The target is a DUF1579 domain-containing protein from Agarivorans.

Target sequence: MKLSILLLPFLLTSGLLHAQDAINLDSLIGLWGSSEDQGQSIWGYDQYNADGTINSWGTFPDSIADFRIDGRYEISGELGTTICLTISRTSHPEILPVGTQWCDQIISISEDEFVYQDPDGEQHVLYRQKVGEAYY

Starting nanobody, numbered sequentially like the target: EVQLVESGGGLVQPGGSLRLSCVGSGRTGTIIFWGWYRQAPGQEPEFLARINRQGLTDYADSVKGRFTISRDLAKSTVYLQMDYLKPEDTAVYYCNAIKRNLLEQAWGQGTQVTVSS

Folding the sequences together gives this model.
């Protein structure tokens, strides 16, 4: 075993693990649309507000039922990439009661798209909407 | 897709106990609630218990104190411990799961519980 090889790898590898870019969370604020056709038609809307609240509304696909759901969101984790939603008001209390919470991982937020990953590893895309195009 | 399979039903004497299991497979990471229901012949389905991912539970008055719901997220499994069973607990027991996406529900095939002498 050569002594010089063992000393160099330990010093250099620890420094390389710190180079990661943070998600720009200011870009989360605004109106986002859920779509089954890459943003061509929107069935549901999410309004992320600067005060930490979220408002969601729309009509479920394959259903005539409208929904309205309000909550709070929180960002956490060492990279600021975990987003958790807690329901504060719901149009469907029997299946989505107040206090329901879930968390996802933020993958990216751009001018056009918000991509997140669910706990099963599946990615979902929301499409930025012009503020005022849909009313809560 | 979520698939649910119940097990643990059977014949038991009054005053006895059973533990039902509901094993989930597929995309279980987006489930926000699990629940147990039962249906006796000629009757409407009856809600029994539900549990969320954080472990918060809710029970129907008819089973409170006798039935306990629990879950093991690592095994994608939900349990119903039923104590002090009565003949009126005889029914087919179903588990369900509610996914946060579209609030879609998944149902198991059911397991028969029979309480008699």
């Amino acid at each position: 075993m050569k002594l010089s090889i063992l000393l160099l790898p330990f010093l250099l590898t620890s420094g390389l693990l710190h180079a990661q870019d943070a998600i720009n969370l200011d870009s989360l604020i605004g109106l986002w649309g859920s779509s089954e056709d890459q943003g061509q038609s929107i069935w549901g809307y999410d309004q992320y507000n600067a005060d930490g609240t979220i408002n969601s509304w729309g009509t479920f696909p394959d259903s005539i039922a409208d929904f309205r759901i309000d909550g709070r969101y929180e960002i956490s984790g060492e990279l600021g990439t975990t987003i958790c939603l807690t329901i504060s008001r719901t149009s469907h209390p029997e299946i989505l009661p107040v206090g329901t919470q879930w968390c996802d991982q933020i993958i990216s937020i751009s001018e056009d798209e918000f991509v997140y990953q669910d706990p099963d590893g599946e990615q979902h895309v929301l499409y930025r909407q012009k503020v005022g195009e849909a009313y809560y | 897709e979520v698939q649910l399979v119940e097990s643990g039903g059977g014949l038991v004497q009054p005053g006895g106990s059973l533990r039902l299991s509901c094993v989930g497979s597929g995309r279980t990471g987006t489930i926000i609630f699990w629940g147990w229901y039962r249906q006796a012949p000629g009757q409407e389905p009856e809600f029994l218990a539900r549990i969320n991912r954080q472990g918060l539970t809710d029970y129907a008055d008819s089973v409170k104190g006798r039935f306990t719901i629990s879950r093991d997220l690592a095994k994608s499994t939900v349990y119903l411990q039923m104590d002090y069973l009565k003949p009126e607990d005889t029914a087919v027991y179903y588990c369900n799961a509610i996914k946060r996406n579209l609030l879609e529900q998944a149902w198991g095939q059911g397991t028969q519980v029979t309480v008699s002498s």

Every structure and effect described here comes from computational prediction, not from measurement.

Proline in place of Asn101, in the binder's CDR3, is predicted to leave it binding more tightly. The asparagine has no stable contact and the proline only brushes the target's Phe60, so contacts explain little; proline may instead stiffen the loop in a useful shape. This mutant becomes the parent.

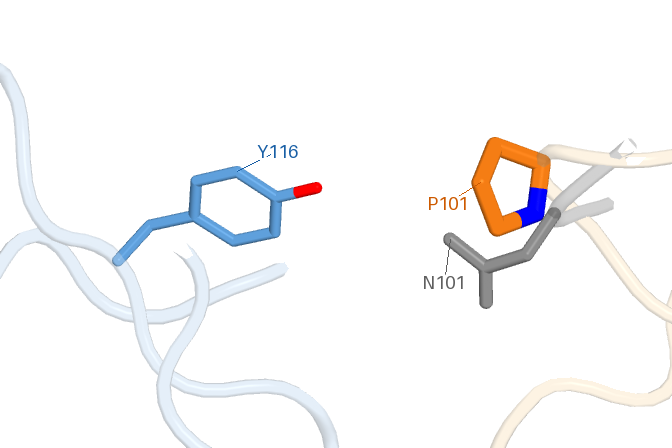
Proline in place of Asn101 near the target's Tyr116, with the old side chain gray, the new one orange and target residues blue. Here and below, any dashes link polar atoms that lie close in one sampled model; a bond that most other predictions lack is treated as absent in the text.

The next mutant has tyrosine in place of Phe33 in CDR1 and of both Ile98 and Arg100 in CDR3, and its predicted affinity falls sharply. In the parent, these residues lie against the target's Pro97, Ile95 and Trp102, respectively, and Arg100 forms a salt bridge with its Asp104. The mutant cannot be placed reliably on the target, and no single mutation can be blamed. The parent stays.

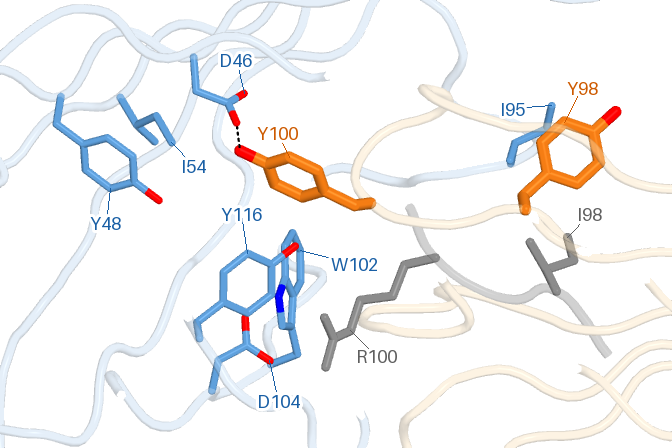
Tyrosine in place of Arg100 and Ile98, with target residues including Ile95, Trp102 and Asp104.

With lysine in place of Arg100 alone, the binder is expected to bind far more loosely. No dependable complex emerges, although the positive charge is conserved. Arginine's flat guanidinium group probably suits the combined task of lying against the target's Trp102 and pairing with its Asp104 better than lysine's amine does. Arg100 is kept.

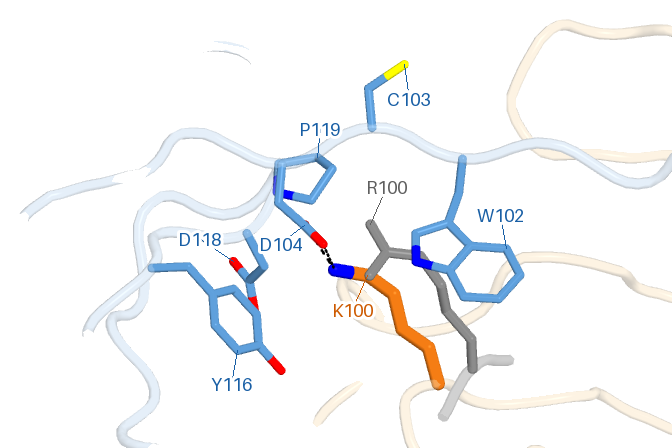
Lysine in place of Arg100, with target residues including Trp102 and Asp104.

Benchmarked against the parent, the mutant with serine in place of Thr30 ranks far lower for predicted binding. This CDR1 threonine rests against the target's Asp118. Serine lacks only a methyl group, yet the model finds no convincing binding arrangement, which leaves the cause unclear. The mutation is set aside.

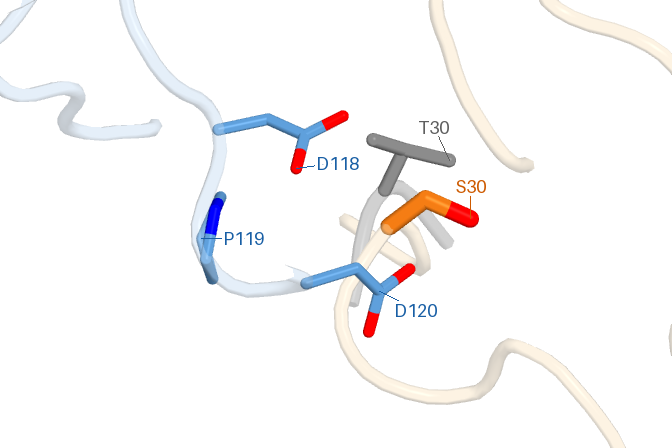
Serine in place of Thr30, beside the target's Asp118, Pro119 and Asp120.

Serine in place of Phe33, together with arginine in place of Leu102, enhances predicted affinity. Ser33 gives up the phenylalanine's contact with the target's Pro97 and only grazes Ile95. In CDR3, Arg102 keeps the leucine's contacts with the target's Trp43 and Pro61 while adding salt bridges to Glu36 and Asp62. A long side chain with a positive tip plausibly suits this partly nonpolar, partly acidic patch, though the mutations are not tested separately. Both carry forward.

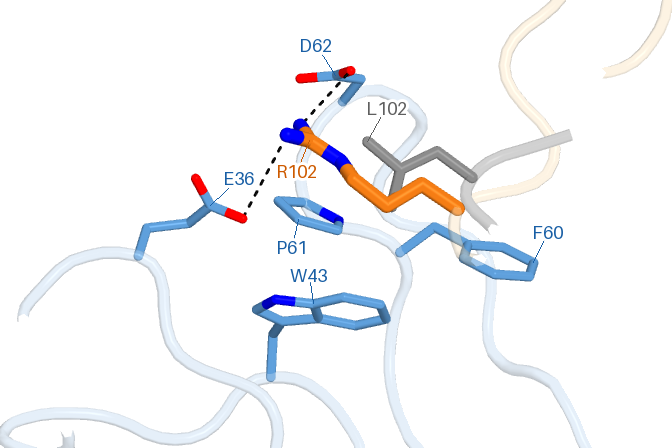
Arginine in place of Leu102, among the target's Glu36, Trp43, Phe60, Pro61 and Asp62.

Leucine in place of Gly29 and isoleucine in place of Leu56 bring a predicted strengthening of binding. Leu29 retains the glycine's backbone hydrogen bond to the target's Asp120 and adds a side chain that covers Pro119 and Asp120. The binder's neighboring Thr30 gains hydrogen bonds to Asp120 too. In CDR2, Ile56 trades a faint contact with the target's Val98 for a firmer one with Pro97. Either mutation could help, and this mutant becomes the parent.

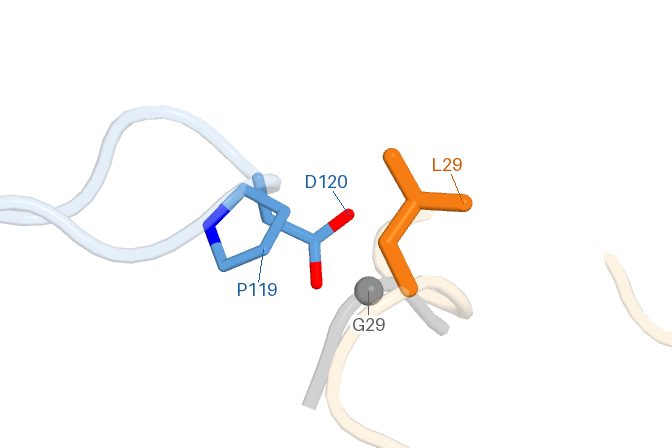
Leucine in place of Gly29, next to the target's Pro119 and Asp120.

Lysine in place of Arg100, now with valine in place of Leu103, is predicted to leave the binder holding the target much less tightly. The parent's Leu103 sits against the target's Phe60, Ile95 and Leu96, which a shorter valine might struggle to reach. However, the mutant yields no reliable complex, just as with Lys100 alone, so valine's own effect is unknown. Neither is kept.

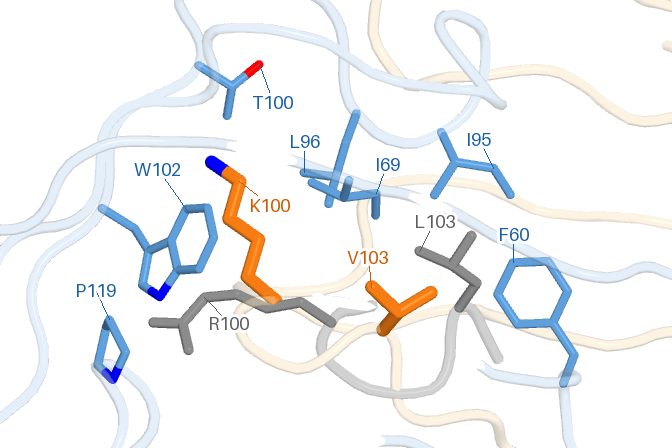
Lysine in place of Arg100 and valine in place of Leu103, with target residues including Phe60, Leu96 and Trp102.

When the binder takes arginine in place of Lys99, its predicted affinity holds about steady. The lysine only skims the target's Asp120, whereas arginine forms a salt bridge with Glu122. An exposed charge pair may gain little, since both partners must shed water to form it. The parent is unchanged.

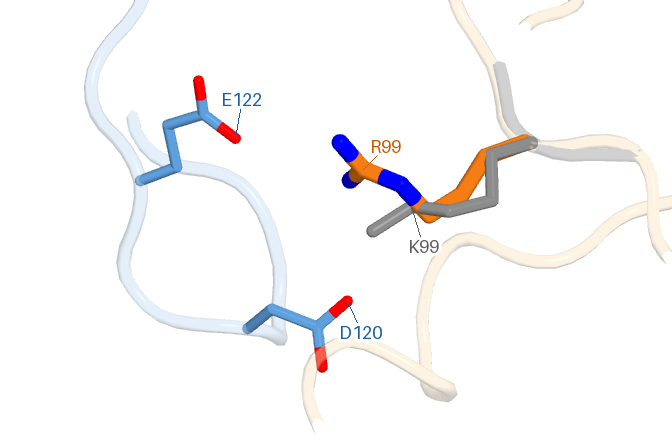
Arginine in place of Lys99, near the target's Asp120 and Glu122.

With threonine in place of Asn52, valine in place of Ile98 and phenylalanine in place of Leu103, the binder is predicted to bind tighter. Thr52 in CDR2 settles against the target's Thr100, which asparagine hardly reaches, and Val98 preserves the contact with Ile95. Phe103 retains the target's Phe60 and Leu96, leaves Ile95, and extends to Phe67, Ile69 and Trp102. Fuller occupation of this hydrophobic pocket is an attractive explanation, but the gain belongs to all three mutations together. They carry forward.

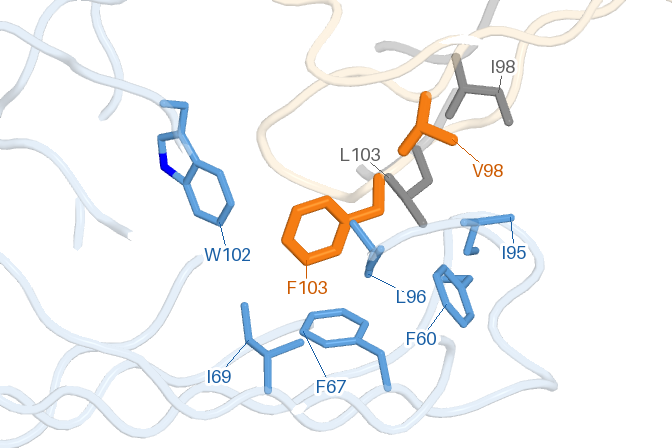
Phenylalanine in place of Leu103 and valine in place of Ile98, with the target's Phe60, Phe67, Ile69, Ile95, Leu96 and Trp102.

Compared with this parent, the mutant with glycine in place of Gln54 ranks lower for predicted binding. The CDR2 glutamine lies along the target's Gln101 and hydrogen bonds to its backbone. Glycine makes no lasting contact, suggesting that this polar anchor matters. Gln54 stays.

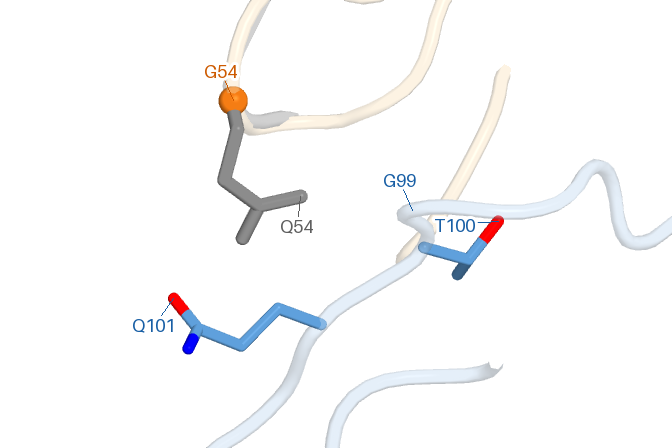
Glycine in place of Gln54, near the target's Gly99, Thr100 and Gln101.

Combining tyrosine in place of Thr28, leucine in place of Arg102 and tryptophan in place of Phe103 greatly reduces predicted affinity. Position 28 in CDR1 remains marginal to the target's Asp120. Leu102 still meets the target's Trp43 and Pro61, but forfeits the salt bridge to Glu36 and hydrogen bonds to Thr59, Phe60 and Ser63. Trp103 loses the target's Ile69 despite being larger, perhaps because it fits the pocket less well. Either CDR3 mutation could be costly, and the parent stays.

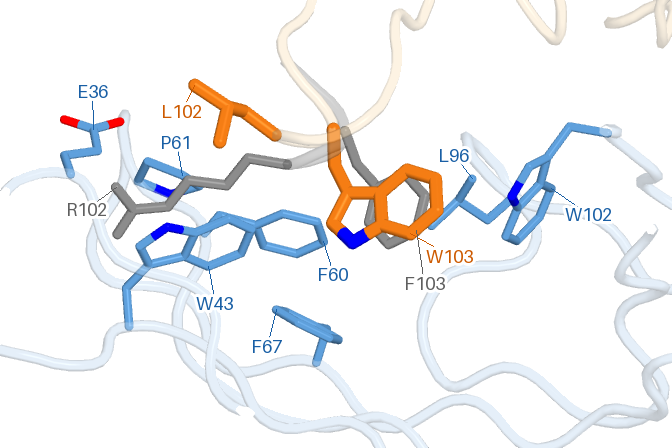
Tryptophan in place of Phe103 and leucine in place of Arg102, with target residues including Glu36, Trp43, Phe60 and Phe67.

For glutamine in place of Leu29, serine in place of Thr30 and asparagine in place of Asp58, the expected consequence is stronger binding. Gln29 preserves leucine's contacts with the target's Pro119 and Asp120. Ser30 gives up threonine's packing against Asp118 and Asp120, but hydrogen bonds to Asp120 through its side chain as well as its backbone. Asn58 stays peripheral, though removing a negative charge may help against this acidic target. Serine at position 30 fares very poorly in the earlier parent, so its effect seems to depend on its surroundings. All three are adopted.

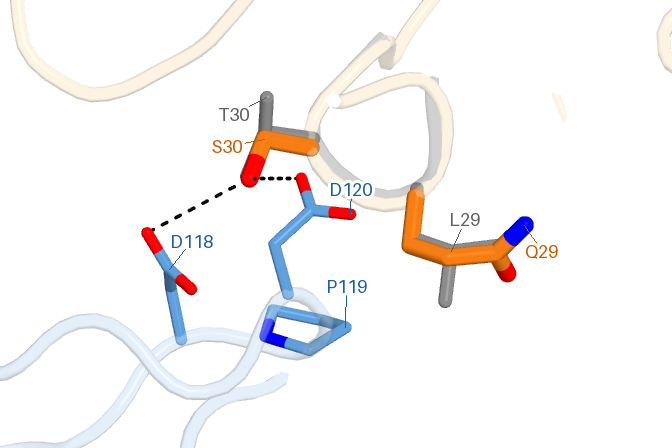
Glutamine in place of Leu29 and serine in place of Thr30, beside the target's Asp118, Pro119 and Asp120.

Aspartate in place of Ser30, with isoleucine in place of Phe103, leaves predicted binding much weaker. Asp30 keeps the backbone hydrogen bond but brings a negative charge close to the target's Asp118 and Asp120. Ile103 reaches the target's Phe60 and Leu96 while losing Phe67, Ile69 and Trp102. Repulsion and an underfilled pocket may both contribute, and the parent is retained.

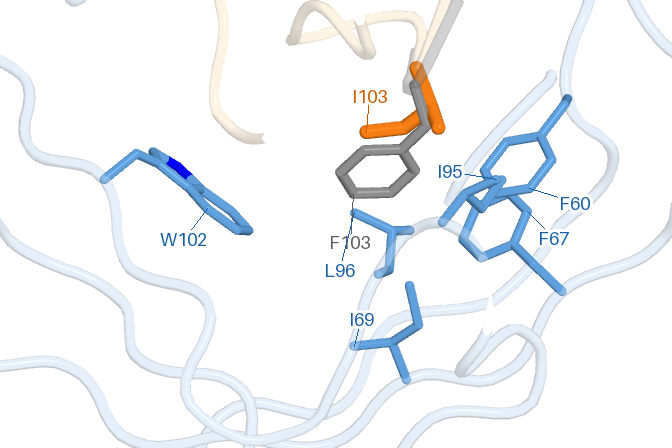
Isoleucine in place of Phe103, with the target's Phe60, Phe67, Ile69, Ile95, Leu96 and Trp102.

When the binder carries alanine in place of Pro101 and tyrosine in place of Arg102, its predicted affinity falls. The proline by now rests against the target's Trp43 and His124, and alanine keeps only His124. Tyr102 touches the target's Ser34 instead of arginine's partners Glu36, Trp43, Thr59 and Pro61. Either loss could explain the decline, and neither mutation is kept.

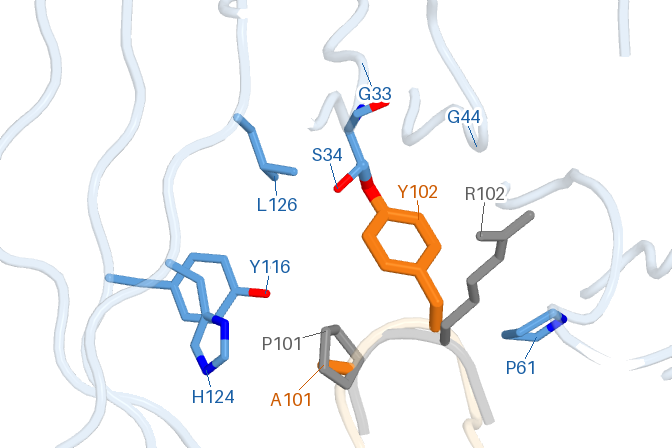
Tyrosine in place of Arg102 and alanine in place of Pro101, with target residues including Ser34, Pro61 and His124.

With arginine in place of Ser33 and lysine in place of Arg102, the binder is expected to bind more loosely. Arg33 gains contact with the target's Pro97 and a hydrogen bond to the Ile95 backbone. Lys102 preserves the salt bridge to the target's Glu36 but loses Trp43 and the hydrogen bonds to Thr59. The binder's framework residues Tyr37 and Phe47 also lose the target's Glu94. Charge alone may be insufficient at position 102, although Arg33 could share responsibility. The parent stays.

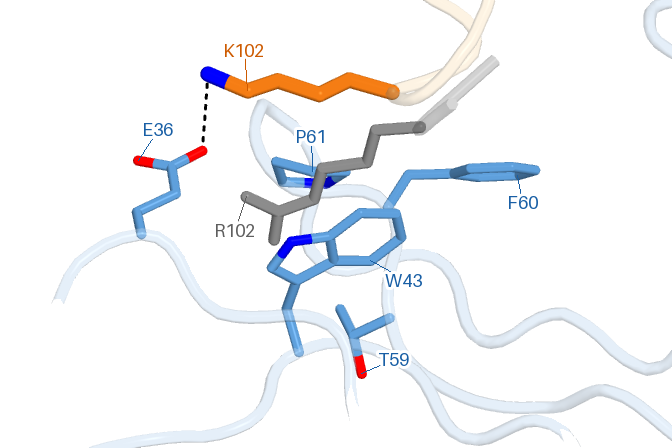
Lysine in place of Arg102, among the target's Glu36, Trp43, Thr59, Phe60 and Pro61.

The best design overall is the parent that gained Gln29, Ser30 and Asn58. It also carries Ser33, Thr52, Ile56, Val98, Pro101, Arg102 and Phe103, and is predicted to bind far better than the starting nanobody, with a confidently modelled interface.

Final sequence: EVQLVESGGGLVQPGGSLRLSCVGSGRTQSIISWGWYRQAPGQEPEFLARITRQGITNYADSVKGRFTISRDLAKSTVYLQMDYLKPEDTAVYYCNAVKRPRFEQAWGQGTQVTVSS

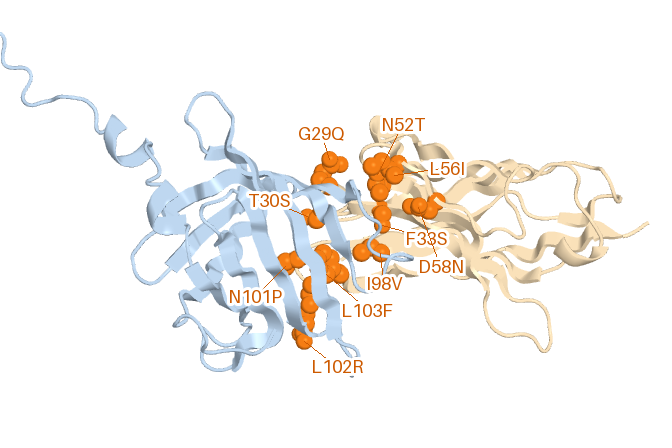
The whole final complex, with the target pale blue, the binder pale orange and side chains that differ from the start as orange spheres.

Against this target, the predictions favor a binder anchored by CDR3: arginine at position 100 for the target's Trp102 and Asp104, proline at 101, arginine at 102 for its Glu36, Trp43 and Thr59, and phenylalanine at 103 for the pocket of Phe60, Phe67, Ile69, Leu96 and Trp102. In CDR1, they favor leucine or glutamine at 29 over the target's Pro119 and a small hydroxyl-bearing residue at 30 beside its Asp120, with serine succeeding only alongside other mutations. In CDR2, they favor glutamine at 54 to reach the target's Gln101 backbone.

The clearest mutations to avoid are lysine at binder position 100 and glycine at 54. On evidence from combined mutants only, the predictions also disfavor aspartate at 30, replacing Arg102, and exchanging Phe103 for isoleucine or tryptophan.